# Reshaping a minibinder against an ABM domain protein

The starting design was a minibinder of 90 residues that sat with two helices against a helical stretch of its target, while a long loop reached across to the neighbouring strands. That target was an ABM domain-containing protein from Sphingomonadaceae.

Target sequence: MAIGAFVTLTPKVGAAAELLERTVDVIADVRTEPGNLMSVTLRDPDQPEKIFLFEIYRDQAAIAAHKVAAHSVEKGPAVHALFGEPLHTAWFETVDWPEDPRS

Starting design: MSLLDLLKKQQESLNGAIEQVEKLSKEKGDNFVLEFGYFKVEAKGKKKAQLYDYNGDSFSPKKLTVKEVLADLKELAKTAKKNIEEAEAQ

Backbone model:
Amino acid sequence: MAIGAFVTLTPKVGAAAELLERTVDVIADVRTEPGNLMSVTLRDPDQPEKIFLFEIYRDQAAIAAHKVAAHSVEKGPAVHALFGEPLHTAWFETVDWPEDPRS
Amino acid sequence: MSLLDLLKKQQESLNGAIEQVEKLSKEKGDNFVLEFGYFKVEAKGKKKAQLYDYNGDSFSPKKLTVKEVLADLKELAKTAKKNIEEAEAQ
């Protein structure tokens, strides 16, 4: 059973473009994690200041590895510094799921 | 601060959190709150524990036992050690 995460990032006033740029950069590293099965950066046209992530991890160990990964430690603080509100994550368990959705 | 320094601080935080969870679990069972370095453990009863990162974001979709939180911390510590060894090999 894979684990889904829907993440909402809310930037400080005036920081949306920089937060997006830094988020896209770190998400490219996240996709290199063996346990990250999918990670997509999303925009809502009706909430253009916010940034959303949809991610799927293989299992709990994959989430753990993600949280302590070298790229998380290296790049995470600069991303976090741009948040105007705490990051919000909604967690999901997959019901039906392809073996490897990345193509 | 260097990447290696940051990784070592993360490892110190994990090792300290493990020691404190072991101590608190022995002393208080499944009812305690620990904030240690980059991690928070909140235990509010049997199978009502959660591990959080420094952003306040949880590590799992479900509440856990304290034993399961401790196991997760130990697995994180193994990964943190591996990351340090890789950085030192540069």
């Amino acid at each position: 059973m894979a684990i889904g995460a829907f993440v909402t990032l809310t930037p400080k006033v005036g920081a949306a473009a920089e937060l997006l740029e830094r988020t896209v950069d770190v998400i490219a590293d996240v996709r290199t994690e063996p346990g990250n099965l999918m990670s997509v950066t999303l925009r809502d046209p009706d909430q253009p200041e916010k940034i959303f992530l949809f991610e799927i991890y293989r299992d709990q160990a994959a989430i753990a590895a993600h949280k302590v990964a070298a790229h998380s430690v290296e790049k995470g603080p600069a991303v976090h510094a741009l948040f105007g509100e705490p990051l919000h994550t909604a967690w999901f368990e997959t019901v039906d799921w392809p073996e490897d959705p990345r193509s | 601060m260097s990447l290696l320094d940051l990784l070592k601080k993360q490892q110190e935080s994990l090792n300290g959190a493990i020691e404190q969870v072991e101590k608190l679990s022995k002393e208080k069972g499944d009812n305690f709150v620990l904030e240690f370095g980059y991690f928070k453990v909140e235990a509010k009863g049997k199978k009502k524990a959660q591990l959080y990162d420094y952003n306040g974001d949880s590590f799992s979709p479900k509440k856990l036992t304290v034993k399961e939180v401790l196991a997760d911390l130990k697995e994180l510590a193994k990964t943190a050690k591996k990351n340090i060894e890789e950085a030192e090999a540069q």

Every structure here was computed, and every verdict on binding came from a prediction about the interface, with nothing measured.

On the binder's first helix, Leu3, Leu6, Leu7 and Gln10 covered the target's Val68, Ala70, Val73 and Glu74. From the second helix, Leu76, Thr79 and Asn83 converged on the same Val68. In the loop, Asp53 and Asp57 paired with target Lys67, Asn55 met target His80, and Pro61 lay against target Trp91. This was the first working design, and each candidate was built from, and compared with, the working design of the moment.

## Leu6Arg, Leu7Ala and Pro61Val

The first candidate changed three nonpolar binder residues. Leu6 had rested on target Val73, Leu7 on Ala70 and Val73, and Pro61 on Trp91.

It ranked far worse and was dropped. The binder could not be placed reliably, so there were no new contacts to read. A charge and a shortened side chain may have spoiled the hydrophobic face of the helix, or losing proline may have loosened the loop.

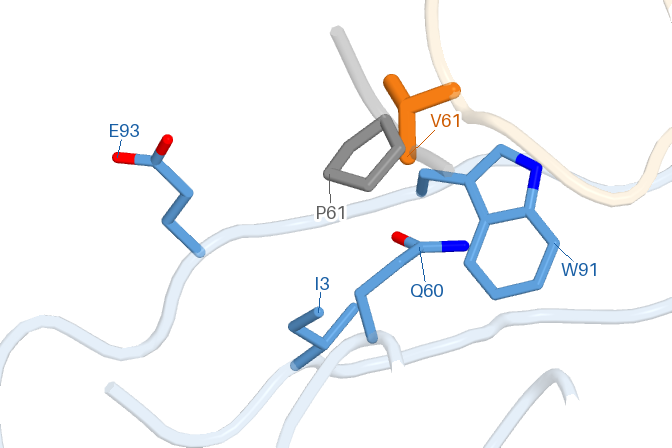
Binder mutation Pro61Val, with the old side chain in gray, the new one in orange, and target Ile3, Gln60, Trp91 and Glu93 in blue. Throughout, dashed lines are the polar contacts of just the one model drawn; the discussion ignores those that don't recur across predictions.

## Lys62Arg and Asp72Asn

In the binder's loop, Lys62 had formed a salt bridge with target Glu93, while Asp72, on the second helix, had no regular partner on the target.

The pair was predicted to be harmless, but brought no gain and was not kept. Arg62 made the same salt bridge and Asn72 stayed unengaged, which suggested that either positive side chain could serve opposite Glu93.

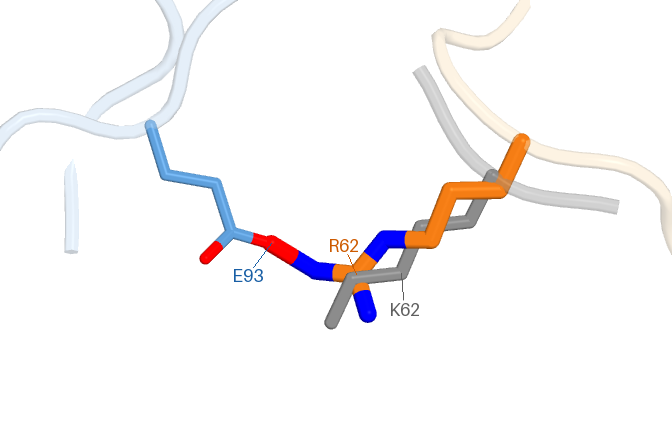
Binder mutation Lys62Arg beside target Glu93.

## Leu3Thr, Tyr54Glu and Lys62Asn

Binder Leu3 had leaned on target Glu74. In the loop, Tyr54 had grazed target Pro77 and His80, and Lys62 had paired with Glu93.

This candidate ranked about the same, and the working design stayed. Thr3 only brushed target Ala70 and Glu74, and neither Glu54 nor Asn62 held a contact. The salt bridge to Glu93 therefore seemed dispensable, as charge pairs exposed to water often are.

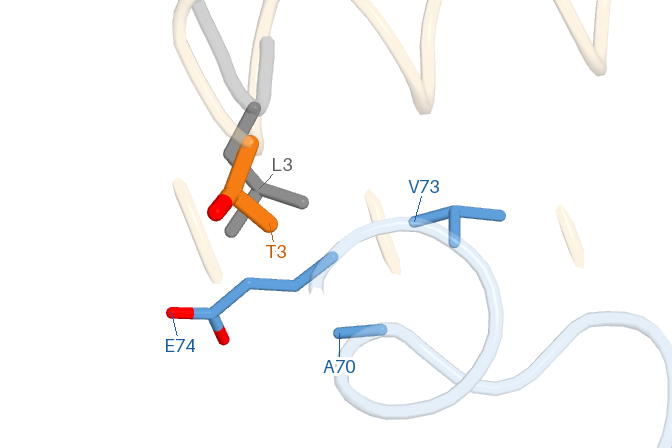
Binder mutation Leu3Thr near target Ala70, Val73 and Glu74.

## Phe59Val, Leu76Met and Thr79Val

The binder's Phe59 had lain against target Lys67 and made a backbone hydrogen bond to Gln60. On the second helix, Leu76 had covered target Ala64 and Val68, and Thr79 had touched Val68.

The combination ranked better and became the working design. Val59 kept the backbone bond, Met76 reached target Lys67 as well as Ala64 and Val68, and Val79 met both Ala65 and Val68. Binder Glu75 also settled against Ala64. A flexible methionine and a valine in place of threonine plausibly suited this nonpolar surface, though the credit could not be divided among the mutations.

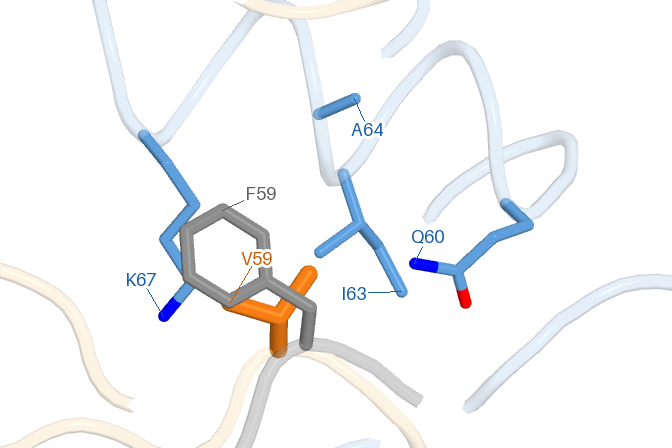
Binder mutation Phe59Val with target Gln60, Ile63, Ala64 and Lys67.

## Glu75Val

Next came a single mutation on the binder's second helix, where Glu75 had been lying against target Ala64.

It was predicted to be helpful and was carried forward. Val75 sat against target Ala61, and binder Val59 gained contact with Ala64. Alanine side chains offer a carboxylate neither a countercharge nor a hydrogen bond, so a compact hydrophobic residue was probably the better match.

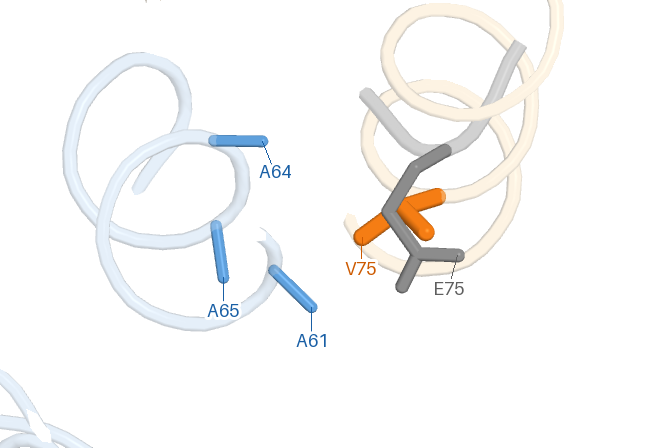
Binder mutation Glu75Val facing target Ala61, Ala64 and Ala65.

## Asn83Ser and Glu85Lys

Further along that helix, binder Asn83 had hydrogen-bonded to the backbone of target Val68 and touched Ala70. Glu85 had made no lasting contact.

With both mutations the design ranked better, and both were kept. Ser83 gave up the hydrogen bond and only skimmed Ala70, Lys85 found no partner, and Phe39, on a binder strand, came to rest on target Val68. The smaller serine may have let the binder settle differently around Val68, although the charge reversal could also have contributed.

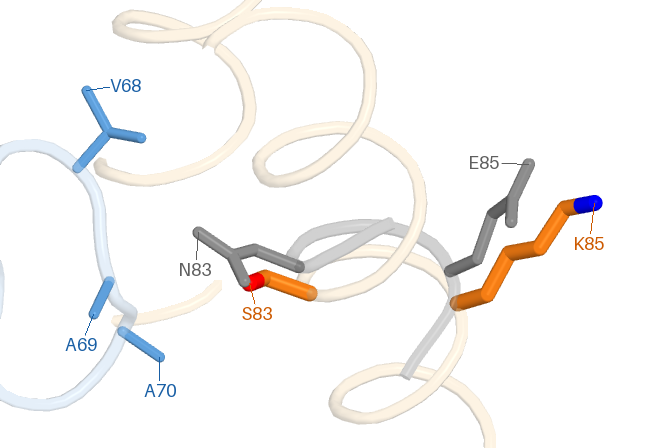
Binder mutations Asn83Ser and Glu85Lys, shown with target Val68, Ala69 and Ala70.

## Asp53Tyr, Asn55Leu and Val75Phe

Binder Asp53 had formed a salt bridge with target Lys67, Asn55 had hydrogen-bonded to His80 and lain against it, and Val75 had met Ala61.

The result ranked far worse and was set aside. Tyr53 still touched Lys67 but offered no charge, Leu55 hardly reached His80, and Phe75 spread over Ala61 and Ala65. Elsewhere, binder Gln10 lost its hydrogen bond to target Val68, Phe39 left Val68, and Leu3 left target Val73. The loss of the loop's polar pairings, or a bulky ring displacing the binder, could have been responsible.

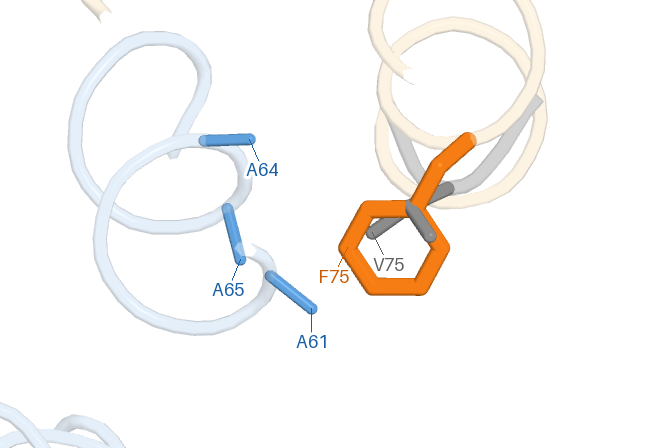
Binder mutation Val75Phe opposite target Ala61, Ala64 and Ala65.

## Leu3Phe, Asn55Met, Asp57Asn and Ser83Thr

In the working design, binder Leu3 covered target Val73 and Glu74, Asn55 bonded to His80, Asp57 lay beside Leu87, and Ser83 skimmed Ala70.

These mutations were predicted to be harmful together, and none was retained. Phe3 added contact with target Ala70 and Thr83 pressed closer to it, while binder Leu7 lost it. Met55 touched target Gly76 and His80 without a hydrogen bond, and Asn57 only grazed Lys67, His80 and Leu87. The extra packing apparently did not make up for the loop's weakened polar character.

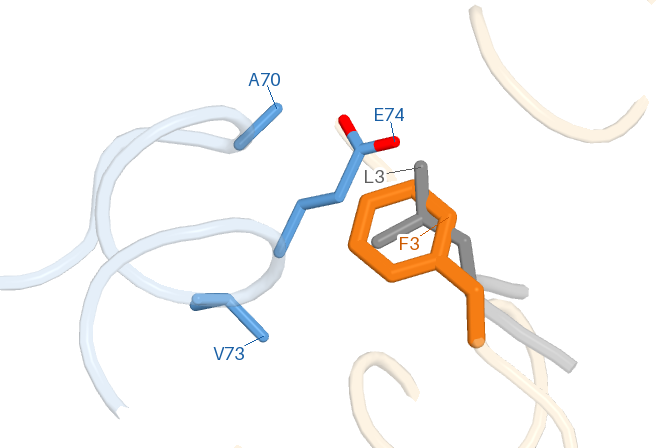
Binder mutation Leu3Phe alongside target Ala70, Val73 and Glu74.

## Asn55Asp, Ser60Tyr, Pro61Asp and Met76Leu

In the binder's loop, Asn55 had bonded to target His80, Ser60 had touched Gln60, and Pro61 had rested on Ile3 and Trp91. Binder Met76, which reverted to leucine, had covered target Ala64 and Val68.

This candidate ranked far worse and was discarded, with no trustworthy arrangement of the complex. Leucine at 76 had been compatible with the starting pose, so suspicion fell more on the loop, particularly the charge placed where proline had met nonpolar side chains.

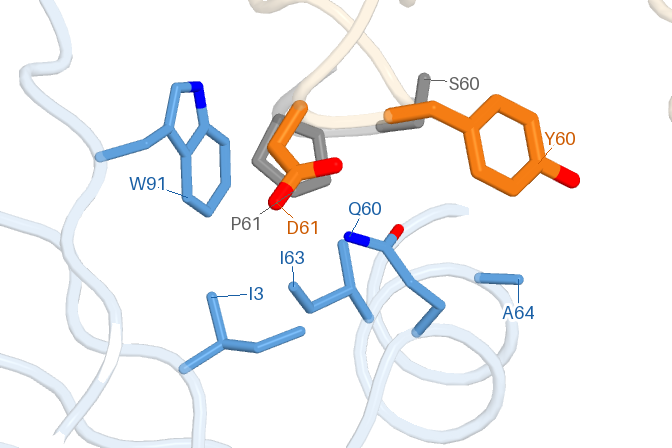
Binder mutations Pro61Asp and Ser60Tyr with target Ile3, Gln60, Ile63, Ala64 and Trp91.

## Leu3Gln and Val59Tyr

Binder Leu3 had lain across target Val73 and Glu74. Val59 had touched target Ala64 and Lys67 while making its backbone bond to Gln60.

The pair was predicted to be very harmful, leaving the working design as it was. Gln3 traded packing for a hydrogen bond to Glu74, and Tyr59 kept the same partners as valine. However, target Val68 lost both its bond from binder Gln10 and its contact with Phe39. Either mutation may have shifted the binder away from that spot.

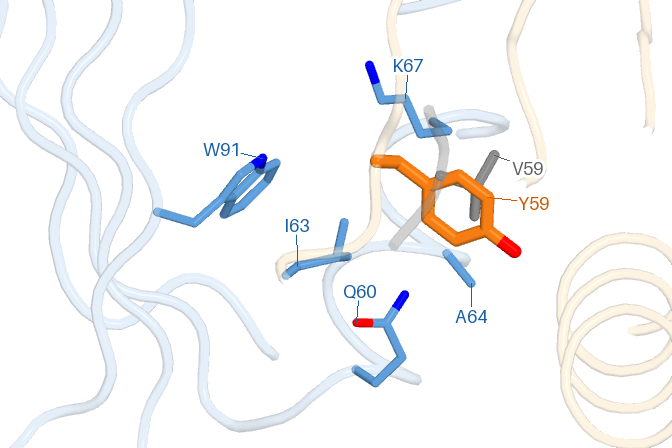
Binder mutation Val59Tyr among target Gln60, Ile63, Ala64, Lys67 and Trp91.

## Met76Ile

This candidate exchanged one hydrophobic side chain for another at binder Met76, which had sat over target Ala64 and Val68.

It ranked far worse, and methionine stayed. No dependable pose emerged. Methionine and the original leucine had both been accommodated here, and unlike them, isoleucine branches right beside the backbone. The likely problem was therefore shape, with bulk arriving where the interface had little room for it.

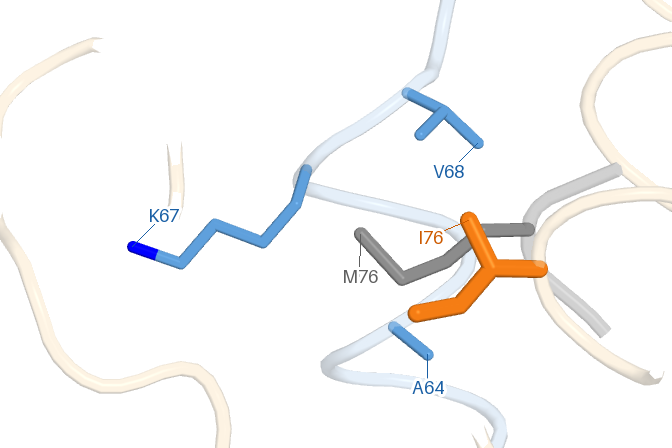
Binder mutation Met76Ile next to target Ala64, Lys67 and Val68.

## Leu3Tyr, Leu14Gln and Val79Gln

On the binder's first helix, Leu3 had covered target Val73 and Glu74, and Leu14 had just reached Val68. On the second, Val79 had met target Ala65 and Val68.

The set ranked far worse and went no further. The binder's position was again too uncertain to interpret. Polar glutamines around the nonpolar Val68 were a plausible cause, though the tyrosine could not be excluded.

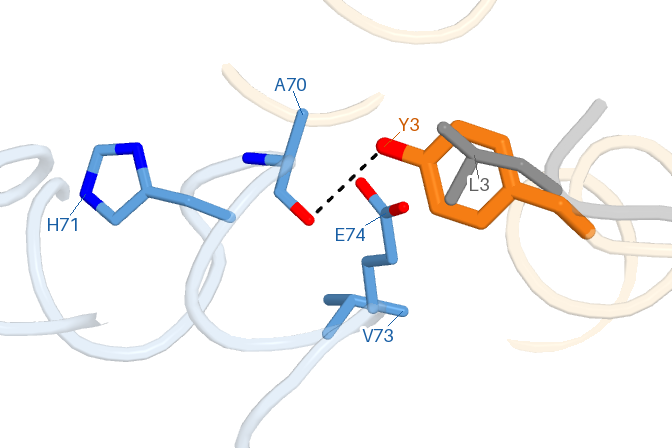
Binder mutation Leu3Tyr with target Ala70, His71, Val73 and Glu74.

## Lys47Gly, Ser58Ala and Lys63Pro

These mutations all fell in binder loops. Lys47 and Lys63 had no consistent contact with the target, and Ser58 had brushed target Lys67.

The candidate ranked better and took over as the working design. Gly47 and Pro63 stayed clear of the target, and Ala58 lightly touched Lys67 and Trp91. Binder Asp53 gained packing against Lys67, while Pro61 lost target Ile3. These contacts did not readily explain the gain; glycine and proline may have favored a suitable loop shape.

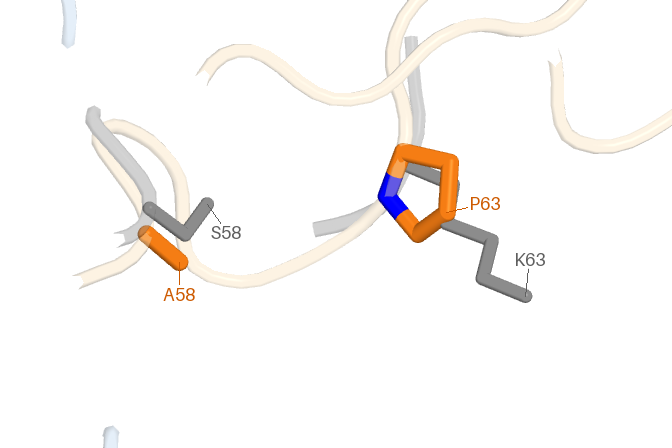
Binder mutations Ser58Ala and Lys63Pro, with no target residue near enough to be drawn.

## Leu14Glu

Binder Leu14, on the first helix, had made only glancing contact with target Val68.

Glutamate there was predicted to be harmful, so leucine remained. Glu14 touched Val68 just as lightly, and the contacts alone gave no explanation. A polar group may have been costly in nonpolar surroundings, a reading also consistent with the earlier candidate carrying Gln14.

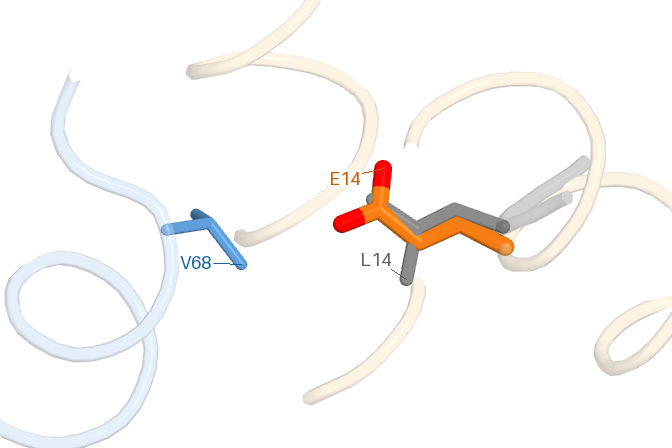
Binder mutation Leu14Glu near target Val68.

## Leu3Tyr and Pro61Asn

Here the mutations replaced binder Leu3, which had rested on target Val73 and Glu74, and Pro61, which had rested on target Trp91.

Together they ranked far worse and were not adopted. Tyr3 hydrogen-bonded to the backbone of target Ala70 and touched Glu74, and Asn61 stayed against Trp91. Yet binder Leu7, Val59 and Leu64 lost their contacts with target Ala70, Ala64 and Gln60, respectively. Such scattered losses suggested a change in how the whole binder sat, which either mutation could have caused.

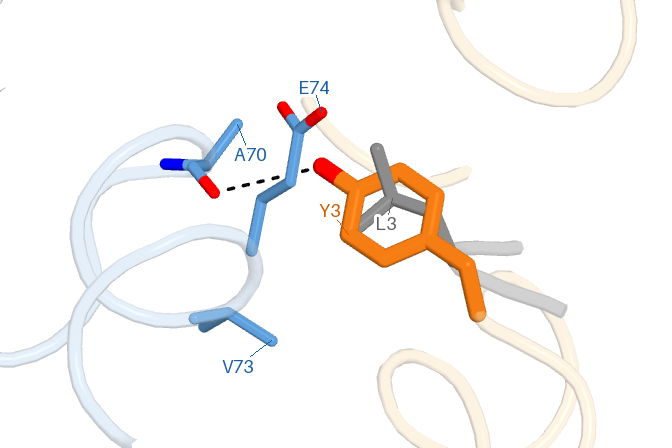
Binder mutation Leu3Tyr beside target Ala70, Val73 and Glu74.

## Asp5Glu, Ser60Ala, Leu64Gln and Ala80Ser

Asp5 and Ala80, on the binder's helices, had no stable target partners. In the loop, Ser60 had grazed target Gln60 and Trp91, and Leu64 had leaned on Gln60.

This group was predicted to be helpful and was kept. Glu5 remained unengaged, Ala60 and Gln64 lightly touched Gln60, and Ser80 just reached target Val68. Binder Asp57 gained a hydrogen bond to target His80, while Leu7 lost Ala70. A small adjustment of the loop may have enabled the new bond, but no single mutation could be credited.

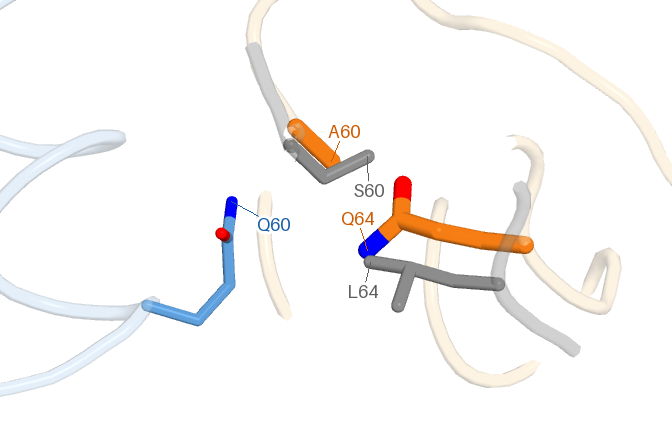
Binder mutations Leu64Gln and Ser60Ala around target Gln60.

## The resulting design

That candidate was the best overall. It ranked far better than the start, with a confidently predicted interface, and carried Asp5Glu, Lys47Gly, Ser58Ala, Phe59Val, Ser60Ala, Lys63Pro, Leu64Gln, Glu75Val, Leu76Met, Thr79Val, Ala80Ser, Asn83Ser and Glu85Lys.

Final design: MSLLELLKKQQESLNGAIEQVEKLSKEKGDNFVLEFGYFKVEAKGKGKAQLYDYNGDAVAPKPQTVKEVLADLKVMAKVSKKSIKEAEAQ

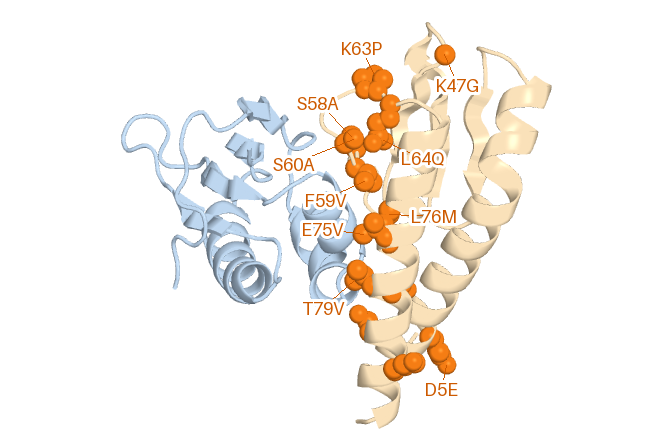
The whole final complex, with the target in pale blue, the binder in pale orange, and side chains that differ from the start as orange spheres.

## What this target wanted from a binder

The predictions favored closely fitted hydrophobic side chains over the target's Ala61, Ala64, Ala65 and Val68. On the binder, that meant valine at 59, 75 and 79 and methionine at 76, with Phe39 against Val68 and Gln10 bonding to its backbone. Single mutations gave the clearest evidence: valine ranked above glutamate at 75, methionine far above isoleucine at 76, and leucine above glutamate at 14. Leucines at 3, 6 and 7 extended the nonpolar face to target Val73.

In the binder's loop, the favored designs kept Asp53 opposite target Lys67, the polar Asn55 and Asp57 beside His80, and Pro61 against Trp91. In the final model, binder Ala58 made a backbone hydrogen bond to target Lys67, and Val59 and Asp72 bonded to Gln60. The salt bridge to target Glu93 appeared optional.

The predictions argued most directly against isoleucine at binder position 76 and a negative charge at 14 or 75. With less certainty, because the mutations came in groups, they also disfavored aromatic rings at 3, 59 and 75, glutamine at 79, and replacement of Leu6, Leu7, Pro61 or the loop's partners for Lys67 and His80. A new hydrogen bond at the mutated residue did not ensure better predicted binding, especially when contacts elsewhere in the interface were lost.